The target is a DUF3090 domain-containing protein from Glutamicibacter, possibly just one domain of it. Its binding site combines an exposed strand edge, the neighbouring helix and nearby loops.

Target sequence: MASEIHEFNWPDRVVIGTIGEPGSRTFYLQARAGSDMTSIALEKQQAAVVAEMIDEILDQVATVAGNSFSVPTHTPVELVDNDPLEEVDEAFRVGSMNLGWDATVAQVVLEAFSLDEAHPDDEPEAVMQVRMPVGTARAFAMRTHEVVAAGRPVCSSCGYPIDPEGHTCQDPELS

We start from this 63-residue minibinder: QDYDDILFKFQAKGKLPGGRDFYFNLFFRFDKDEAEKYKELFEKFKEIFEKFKKKLEEIKSED

Folding the sequences together gives this model.
């Protein structure tokens, strides 16, 4: 297996954003851990599905898993991420996806597999796995909903939805 | 080991632009000690997942 594997067990950042104009936008999921950063391309529908199911997982686990772990009902303010995507270097385009809850460590696990028309049977050429603690998962889903609902580029410094087109607004001083 | 980390999976199929299928799989991993707690969660998710499958069809690749 000559698989390309991107594992983010403790990401510093995980977001979905877009590049391009309304009607021709490309969605990217971007994860970073230290110097490792991976961007993968996906469809609006895939992004919407992931965000909706993450919220549903967290909502249901919160009502039943009232044992050793607490699940936030809203995104902790310190985890809100409205920054633009960092420079995108597409690793692969997403085909199938796994999303799950790992109760042993209270994390959401997202696995995205490369879209492959030439290798239908078995192993994807590439995979990205991202583990998200519950607060991070809330933040990821929240922004993803906003990005999916947005239809146009906006200026990031004005508190509008984030667009990765690389406009140079006031926010550069925060690093 | 494997016995302690129980996985339940649900699968839905969606469409990508050009008519290609994609699969979305939902899984749960938990200790055997907590399996009873998660029984009701599994039943709730079965119902939720049925509604989710309908939404997946509505979110076709029209864009």
């Amino acid at each position: 297996m000559a698989s390309e594997i991107h594992e983010f067990n403790w990401p510093d950042r995980v977001v979905i954003g877009t590049i391009g104009e309304p009607g021709s936008r490309t969605f990217y999921l971007q994860a970073r851990a230290g110097s490792d950063m991976t961007s993968i391309a996906l469809e609006k529908q895939q992004a919407a599905v992931v965000a909706e199911m993450i919220d549903e997982i967290l909502d249901q686990v919160a009502t039943v898993a009232g044992n050793s772990f607490s699940v936030p009902t809203h995104t902790p303010v310190e985890l809100v991420d409205n920054d633009p995507l960092e420079e995108v270097d597409e690793a692969f385009r997403v085909g199938s996806m796994n999303l799950g809850w790992d109760a042993t460590v209270a994390q959401v696990v997202l696995e995205a597999f490369s879209l492959d028309e030439a290798h239908p049977d078995d192993e994807p050429e590439a995979v990205m796995q991202v583990r998200m603690p519950v607060g991070t998962a809330r933040a990821f889903a929240m922004r993803t909903h906003e990005v999916v609902a947005a239809g146009r580029p906006v200026c990031s410094s004005c508190g509008y939805p984030i667009d990765p087109e690389g406009h140079t607004c006031q926010d550069p001083e925060l690093s | 080991q494997d016995y302690d980390d129980i996985l339940f999976k649900f699968q839905a199929k969606g469409k990508l632009p050009g008519g290609r299928d994609f699969y979305f799989n939902l899984f749960f991993r938990f200790d055997k000690d907590e399996a009873e707690k998660y029984k009701e969660l599994f039943e709730k998710f079965k119902e939720i997942f049925e509604k989710f499958k309908k939404k997946l069809e509505e979110i076709k690749s029209e864009d």

The binder's second strand pairs with the target's strand around Met97 to Trp101, while its helix lies against the target helix bearing Met53, Glu56 and Ile57. All structures and binding effects here are computed, not measured. Each trial makes replacements in the working design, initially the starting binder, and is compared with it.

Does F22M+R29K cost us any predicted binding?

Result: No, predicted binding holds about level, and we keep the starting design. Binder Met22 only grazes target Gln46, against which the phenylalanine rested. Lys29 retains the backbone pairing and adds a salt bridge to target Asp102. A small loss and a small gain may cancel.

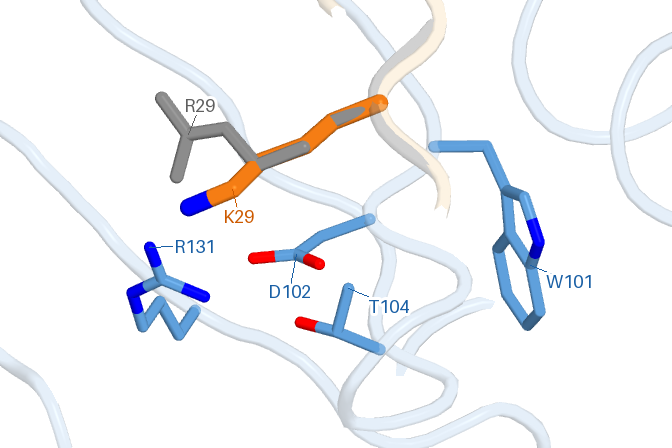
R29K near target Trp101 and Asp102, with the old side chain gray, the new one orange and target residues blue. Only one of the repeated predictions is pictured each time, with dashes for its possible hydrogen bonds; the text goes by what most predictions agree on, which may be fewer bonds.

How should we rate K13R+F24L+N25I: better binder, worse binder or equivalent?

Result: About equivalent in the prediction, so nothing is carried forward. Binder position 13 makes no lasting target contact either way. Leu24 still reaches target Met53 and Met97 but loses Val49, Val50 and Leu99. Ile25 keeps its backbone pairing but cannot form a side-chain hydrogen bond to target Asn98. These losses appear tolerable together.

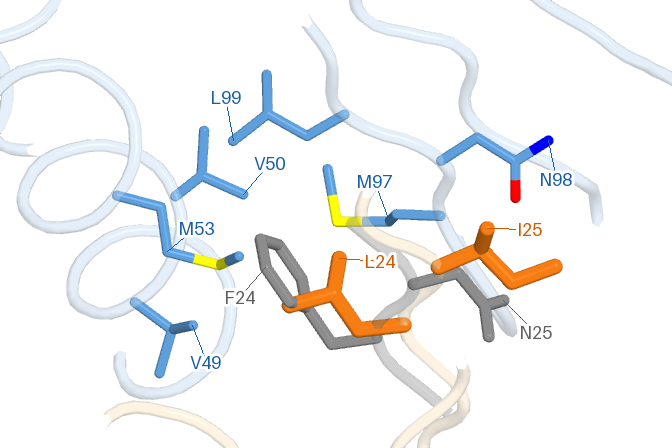
F24L+N25I near target Val49, Met53, Met97 and Asn98.

Which way does predicted binding move with F24L+R29H+F52Y?

Result: Upward in the model, and this becomes the working design. Binder His29 adds a hydrogen bond to target Asp102. Tyr52 keeps an aromatic ring against target Met53, while its hydroxyl bonds to Glu56. Leu24 again covers less surface than phenylalanine. The new polar contacts plausibly help, though no replacement is tested alone.

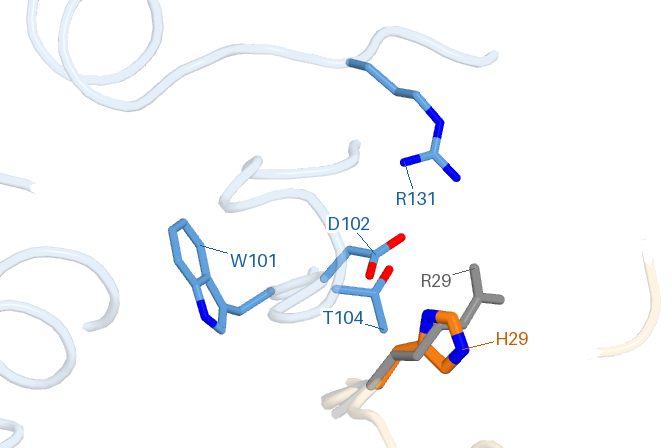
R29H near target Trp101, Asp102 and Thr104.

Is P17A+L24S+K51H predicted to improve on the working design?

Result: No, it is a large predicted step backward, and we discard it. Binder Ala17 swaps proline's packing against target Glu43 for a backbone hydrogen bond. Ser24 bonds to the backbone of target Met97 but gives up nonpolar contact with Met53 and Met97. His51 trades a salt bridge with target Glu56 for a hydrogen bond. The new bonds seem poor compensation for lost packing and charge pairing.

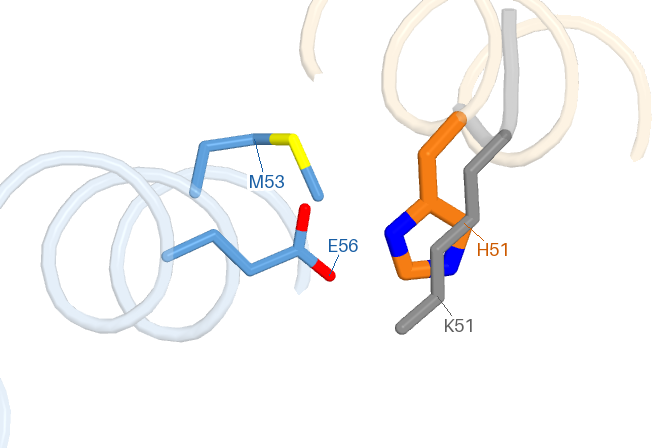
K51H near target Met53 and Glu56.

What does N25L+K51F do to predicted affinity?

Result: Predicted affinity falls sharply, so neither replacement stays. Binder Leu25 loses the hydrogen bond to target Asn98, and Phe51 loses all lasting target contact, including the Glu56 salt bridge. Since N25I was tolerated earlier, the missing positive charge at 51 is a reasonable suspect.

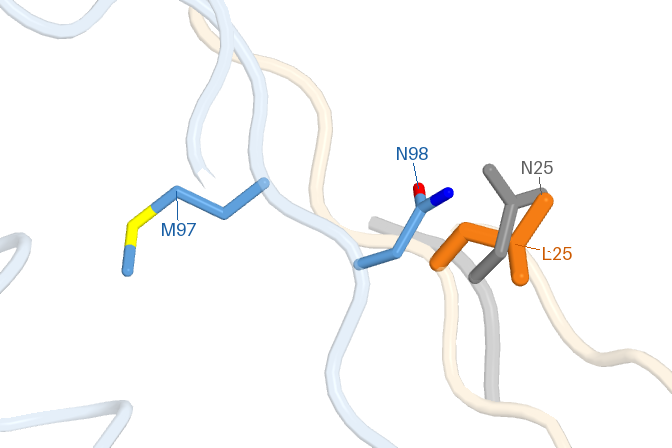
N25L near target Met97 and Asn98.

Would you expect G18S+I59L to destabilise the complex?

Result: No, it is predicted to be stabilised, and both replacements join the working design. Binder Ser18 hydrogen-bonds to target Glu43, where glycine had no stable contact. Leu59 gives up a faint touch on target Gln45. Nearby, binder Arg20 leaves target Glu117 for Arg93 and Glu43, and the backbone of binder Asp21 bonds to Glu117. Anchoring this loop may explain the gain.

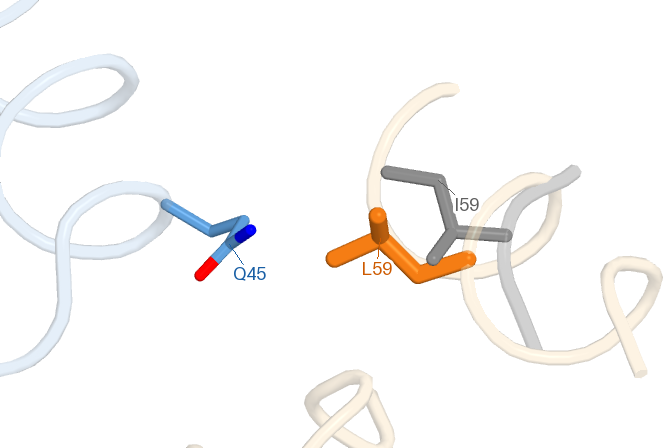
I59L near target Gln45.

Is there a predicted cost to D21P+N25I?

Result: Yes, predicted binding weakens, and we leave both out. Binder Pro21 meets target Leu115 but loses the backbone hydrogen bond to Glu117; proline has no amide hydrogen to donate. Ile25 again forfeits the bond to target Asn98. Its earlier tolerance points tentatively to the proline.

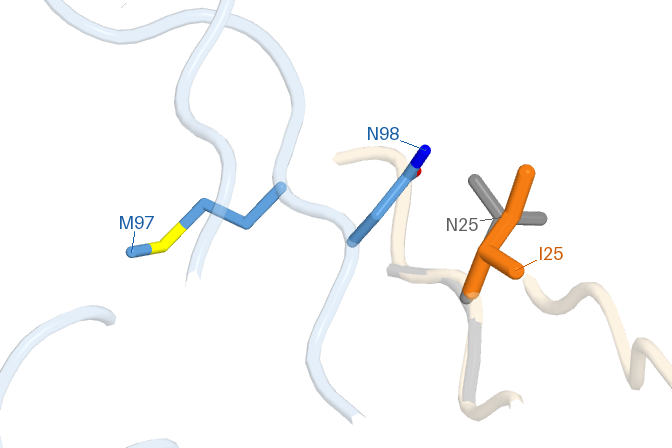
N25I near target Met97 and Asn98.

Is L41W+K44E better, worse or equivalent?

Result: It is a far worse predicted binder and is dropped. Binder Trp41 keeps leucine's contacts with target Gln60, Val61 and Val64, even adding a hydrogen bond to the Gln60 backbone. Glu44 scarcely reaches Gln60, against which lysine lay. Extra bulk may shift the helix, and a negative charge may suit this acidic target poorly.

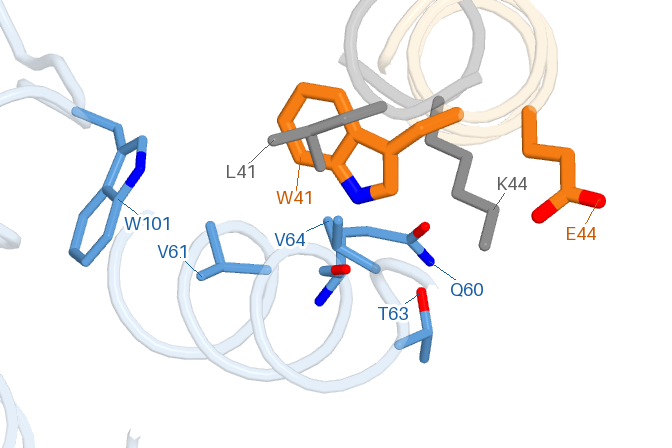
L41W+K44E near target Gln60, Val61 and Val64.

In which direction does Y23E+N25S+F27I take predicted binding?

Result: Steeply downward in the model, so the working design stands. Binder Glu23 loses tyrosine's contact with target Leu115 and its backbone pairing with Gly95. Ser25 no longer bonds to target Asn98. Ile27 keeps its backbone pairing but no longer covers target Gly100 and Val109. Glycine leaves room for a ring to lie across a sheet, which isoleucine probably cannot fill.

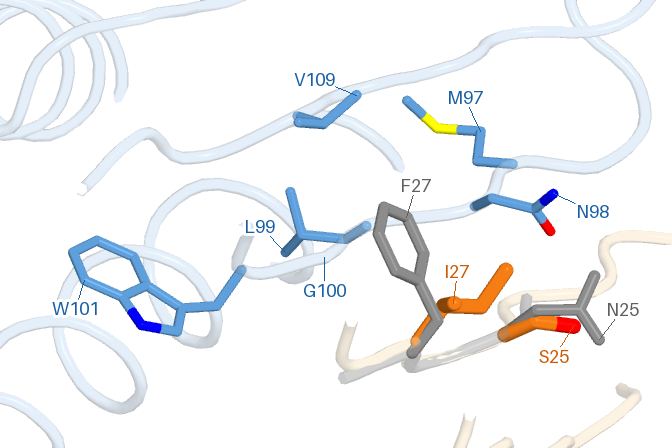
F27I+N25S near target Asn98, Gly100 and Val109.

Would D5Q+F30Y+F45P be a predicted improvement?

Result: No, the prediction is much worse, and none is kept. Binder positions 5 and 30 have at most marginal target contact before and after. Phe45, however, sat against target Ile57 and Trp101, and Pro45 loses both. Proline also disrupts helical hydrogen bonding, making it the likeliest cause.

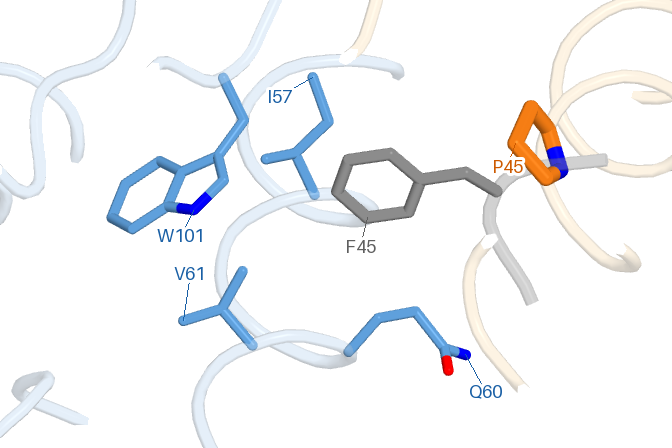
F45P near target Ile57 and Trp101.

How does K44E+I48E affect predicted affinity?

Result: It greatly lowers predicted affinity and is set aside. Binder Glu44 again loses most of lysine's contact with target Gln60. Glu48 puts a negative charge beside target Glu56, where isoleucine offered an uncharged surface. Repulsion is a plausible explanation, although both trials containing K44E fare badly, so it may contribute too.

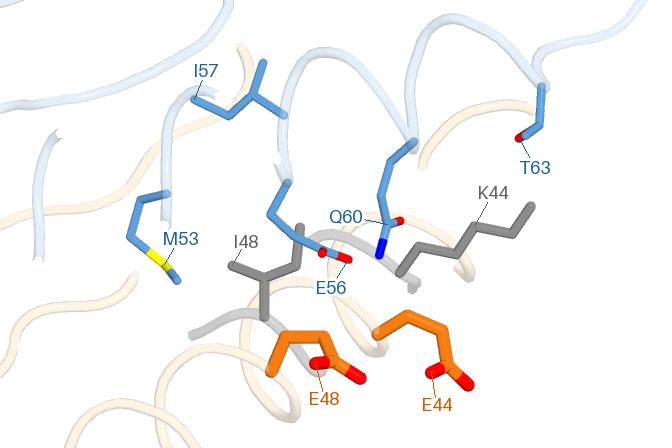
I48E+K44E near target Glu56, Ile57 and Gln60.

Should we expect L26V+Y52L to destabilise the complex?

Result: Yes, it is predicted to be less stable, and we keep neither. Binder Val26 only brushes target Met53 and Ile57, which leucine contacted firmly. Leu52 retains target Met53 but loses Val49, Glu52 and Glu56. Both smaller side chains probably leave the interface underfilled.

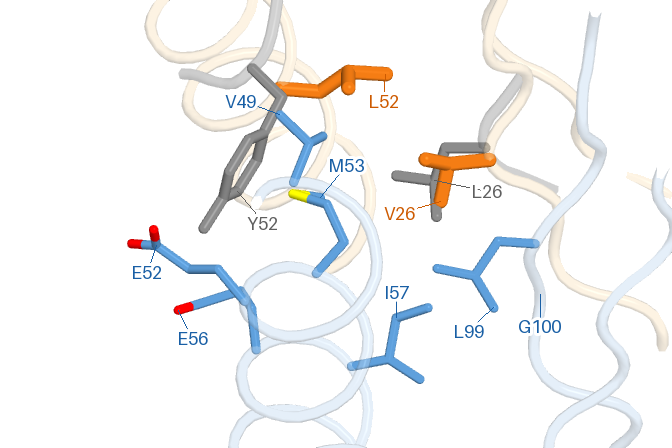
Y52L+L26V near target Val49, Met53, Glu56 and Ile57.

Do we give up predicted binding with L26R+E62Y?

Result: Yes, the predicted loss is large, so the working design stays. Binder Arg26 abandons target Met53 and Ile57 and merely skims Leu99. Tyr62 gains only a faint contact with target Asp163. A charged group probably sits poorly in the nonpolar space that Leu26 fills.

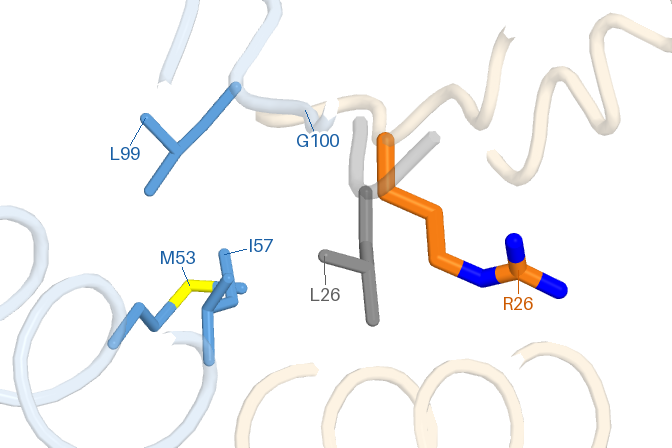
L26R near target Met53, Ile57 and Leu99.

Where does P17G+D21S+F22H stand: better, worse or equivalent?

Result: It is much worse in the prediction and goes no further. Binder Gly17 loses proline's contact with target Gln45, Ser21 loses the backbone bond to target Glu117, and His22 loses firm contact with target Gln46 and Met97. Binder Ser18 also lets go of target Glu43. The whole turn seems to loosen, perhaps aided by glycine's flexibility.

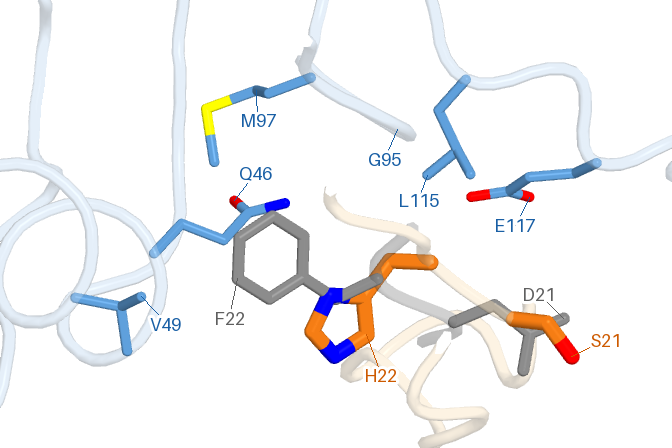
F22H+D21S near target Gln46, Met97 and Glu117.

Which way does Q1T+D21N shift predicted binding?

Result: It stays roughly flat in the model, and the working design is unchanged. Binder position 1 remains out of steady contact. Asn21 keeps the backbone bond to target Glu117, adds a side-chain bond and removes a clash of like charges. These favourable-looking contacts do not explain the lack of gain.

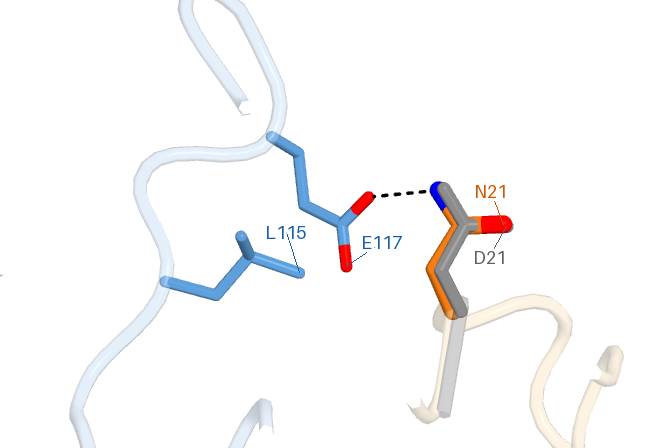
D21N near target Leu115 and Glu117.

Does R20M+F28I improve on the working design?

Result: No, it is a predicted step backward and is not adopted. Binder Met20 meets target Leu115 and avoids the like charge of Arg93, but sacrifices the salt bridge to Glu43. Ile28 hardly reaches target Trp101, against which phenylalanine rested. Either loss could account for the decline.

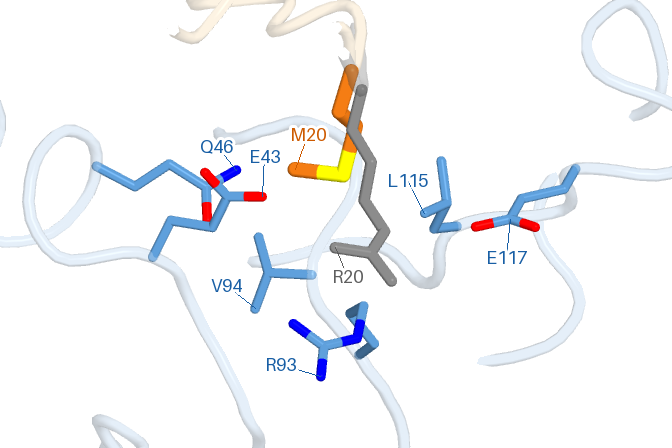
R20M near target Glu43, Arg93 and Leu115.

What happens to predicted affinity with F27W+F30L?

Result: Predicted affinity drops heavily, and we discard the pair. Binder Trp27 still covers target Gly100 and Val109 and adds a hydrogen bond to Glu111, while position 30 remains marginal. Elsewhere, binder Phe45 loses target Trp101 and binder Leu24 loses target Met53. The larger ring may disturb the fit, or Phe30 may support the binder's fold.

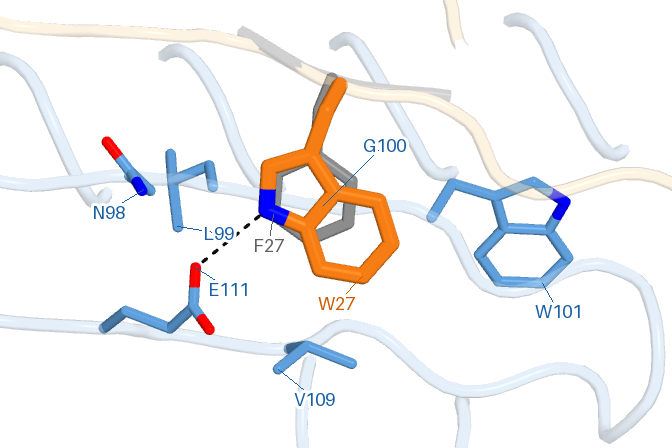
F27W near target Gly100, Val109 and Glu111.

Would you expect N25H+L41F to destabilise the complex?

Result: Yes, it is predicted to be strongly destabilised, and neither is retained. Binder His25 preserves the bond to target Asn98, and Phe41 meets the same target residues as leucine, so local contacts explain little. As with L41W, binder Leu26 loses target Ile57, hinting that a ring at 41 shifts the packing.

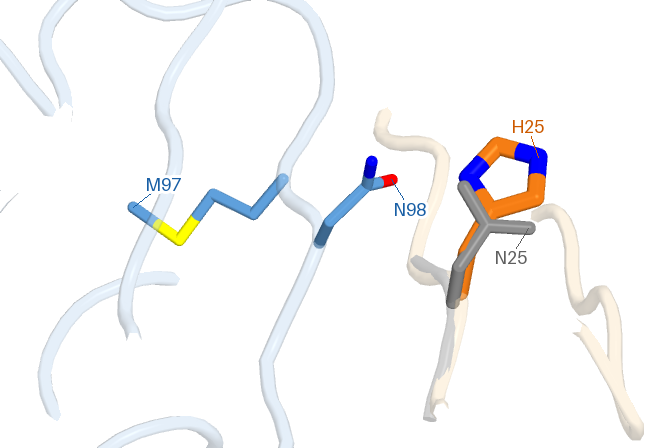
N25H near target Met97 and Asn98.

The best design overall carries G18S+F24L+R29H+F52Y+I59L and is predicted to bind better than the start, with a confidently modelled interface.

Final sequence: QDYDDILFKFQAKGKLPSGRDFYLNLFFHFDKDEAEKYKELFEKFKEIFEKYKKKLEELKSED

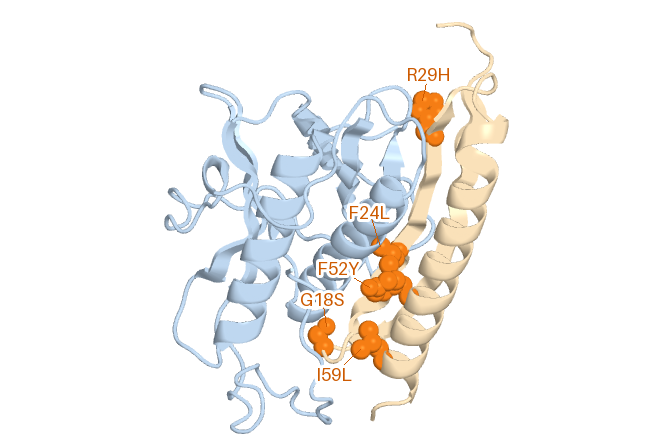
The final complex, with the target pale blue, the binder pale orange and side chains that differ from the start as orange spheres.

So what does this target want? Because replacements come in groups, each preference is an inference. The predictions favour a binder strand, from position 23 to 29, paired with the target's strand edge. Between that strand and the binder helix, they favour nonpolar side chains: leucine at 24, 26 and 41, and phenylalanine at 28 and 45, covering target Met53, Ile57, Val61 and Trp101. On the strand's other face, they favour binder Tyr23 against target Leu115, Phe27 over target Gly100 and Val109, and Asn25 beside target Asn98.

Around this core, the predictions favour hydrogen-bond donors and positive charges facing the target's acids: binder Ser18 and Arg20 for target Glu43, His29 for target Asp102, and Lys51 and Tyr52 for target Glu56. They disfavour acids at binder 44 and 48, proline at 21 or 45, small or polar substitutes in the core, and larger rings at 27 or 41, even when these add a hydrogen bond.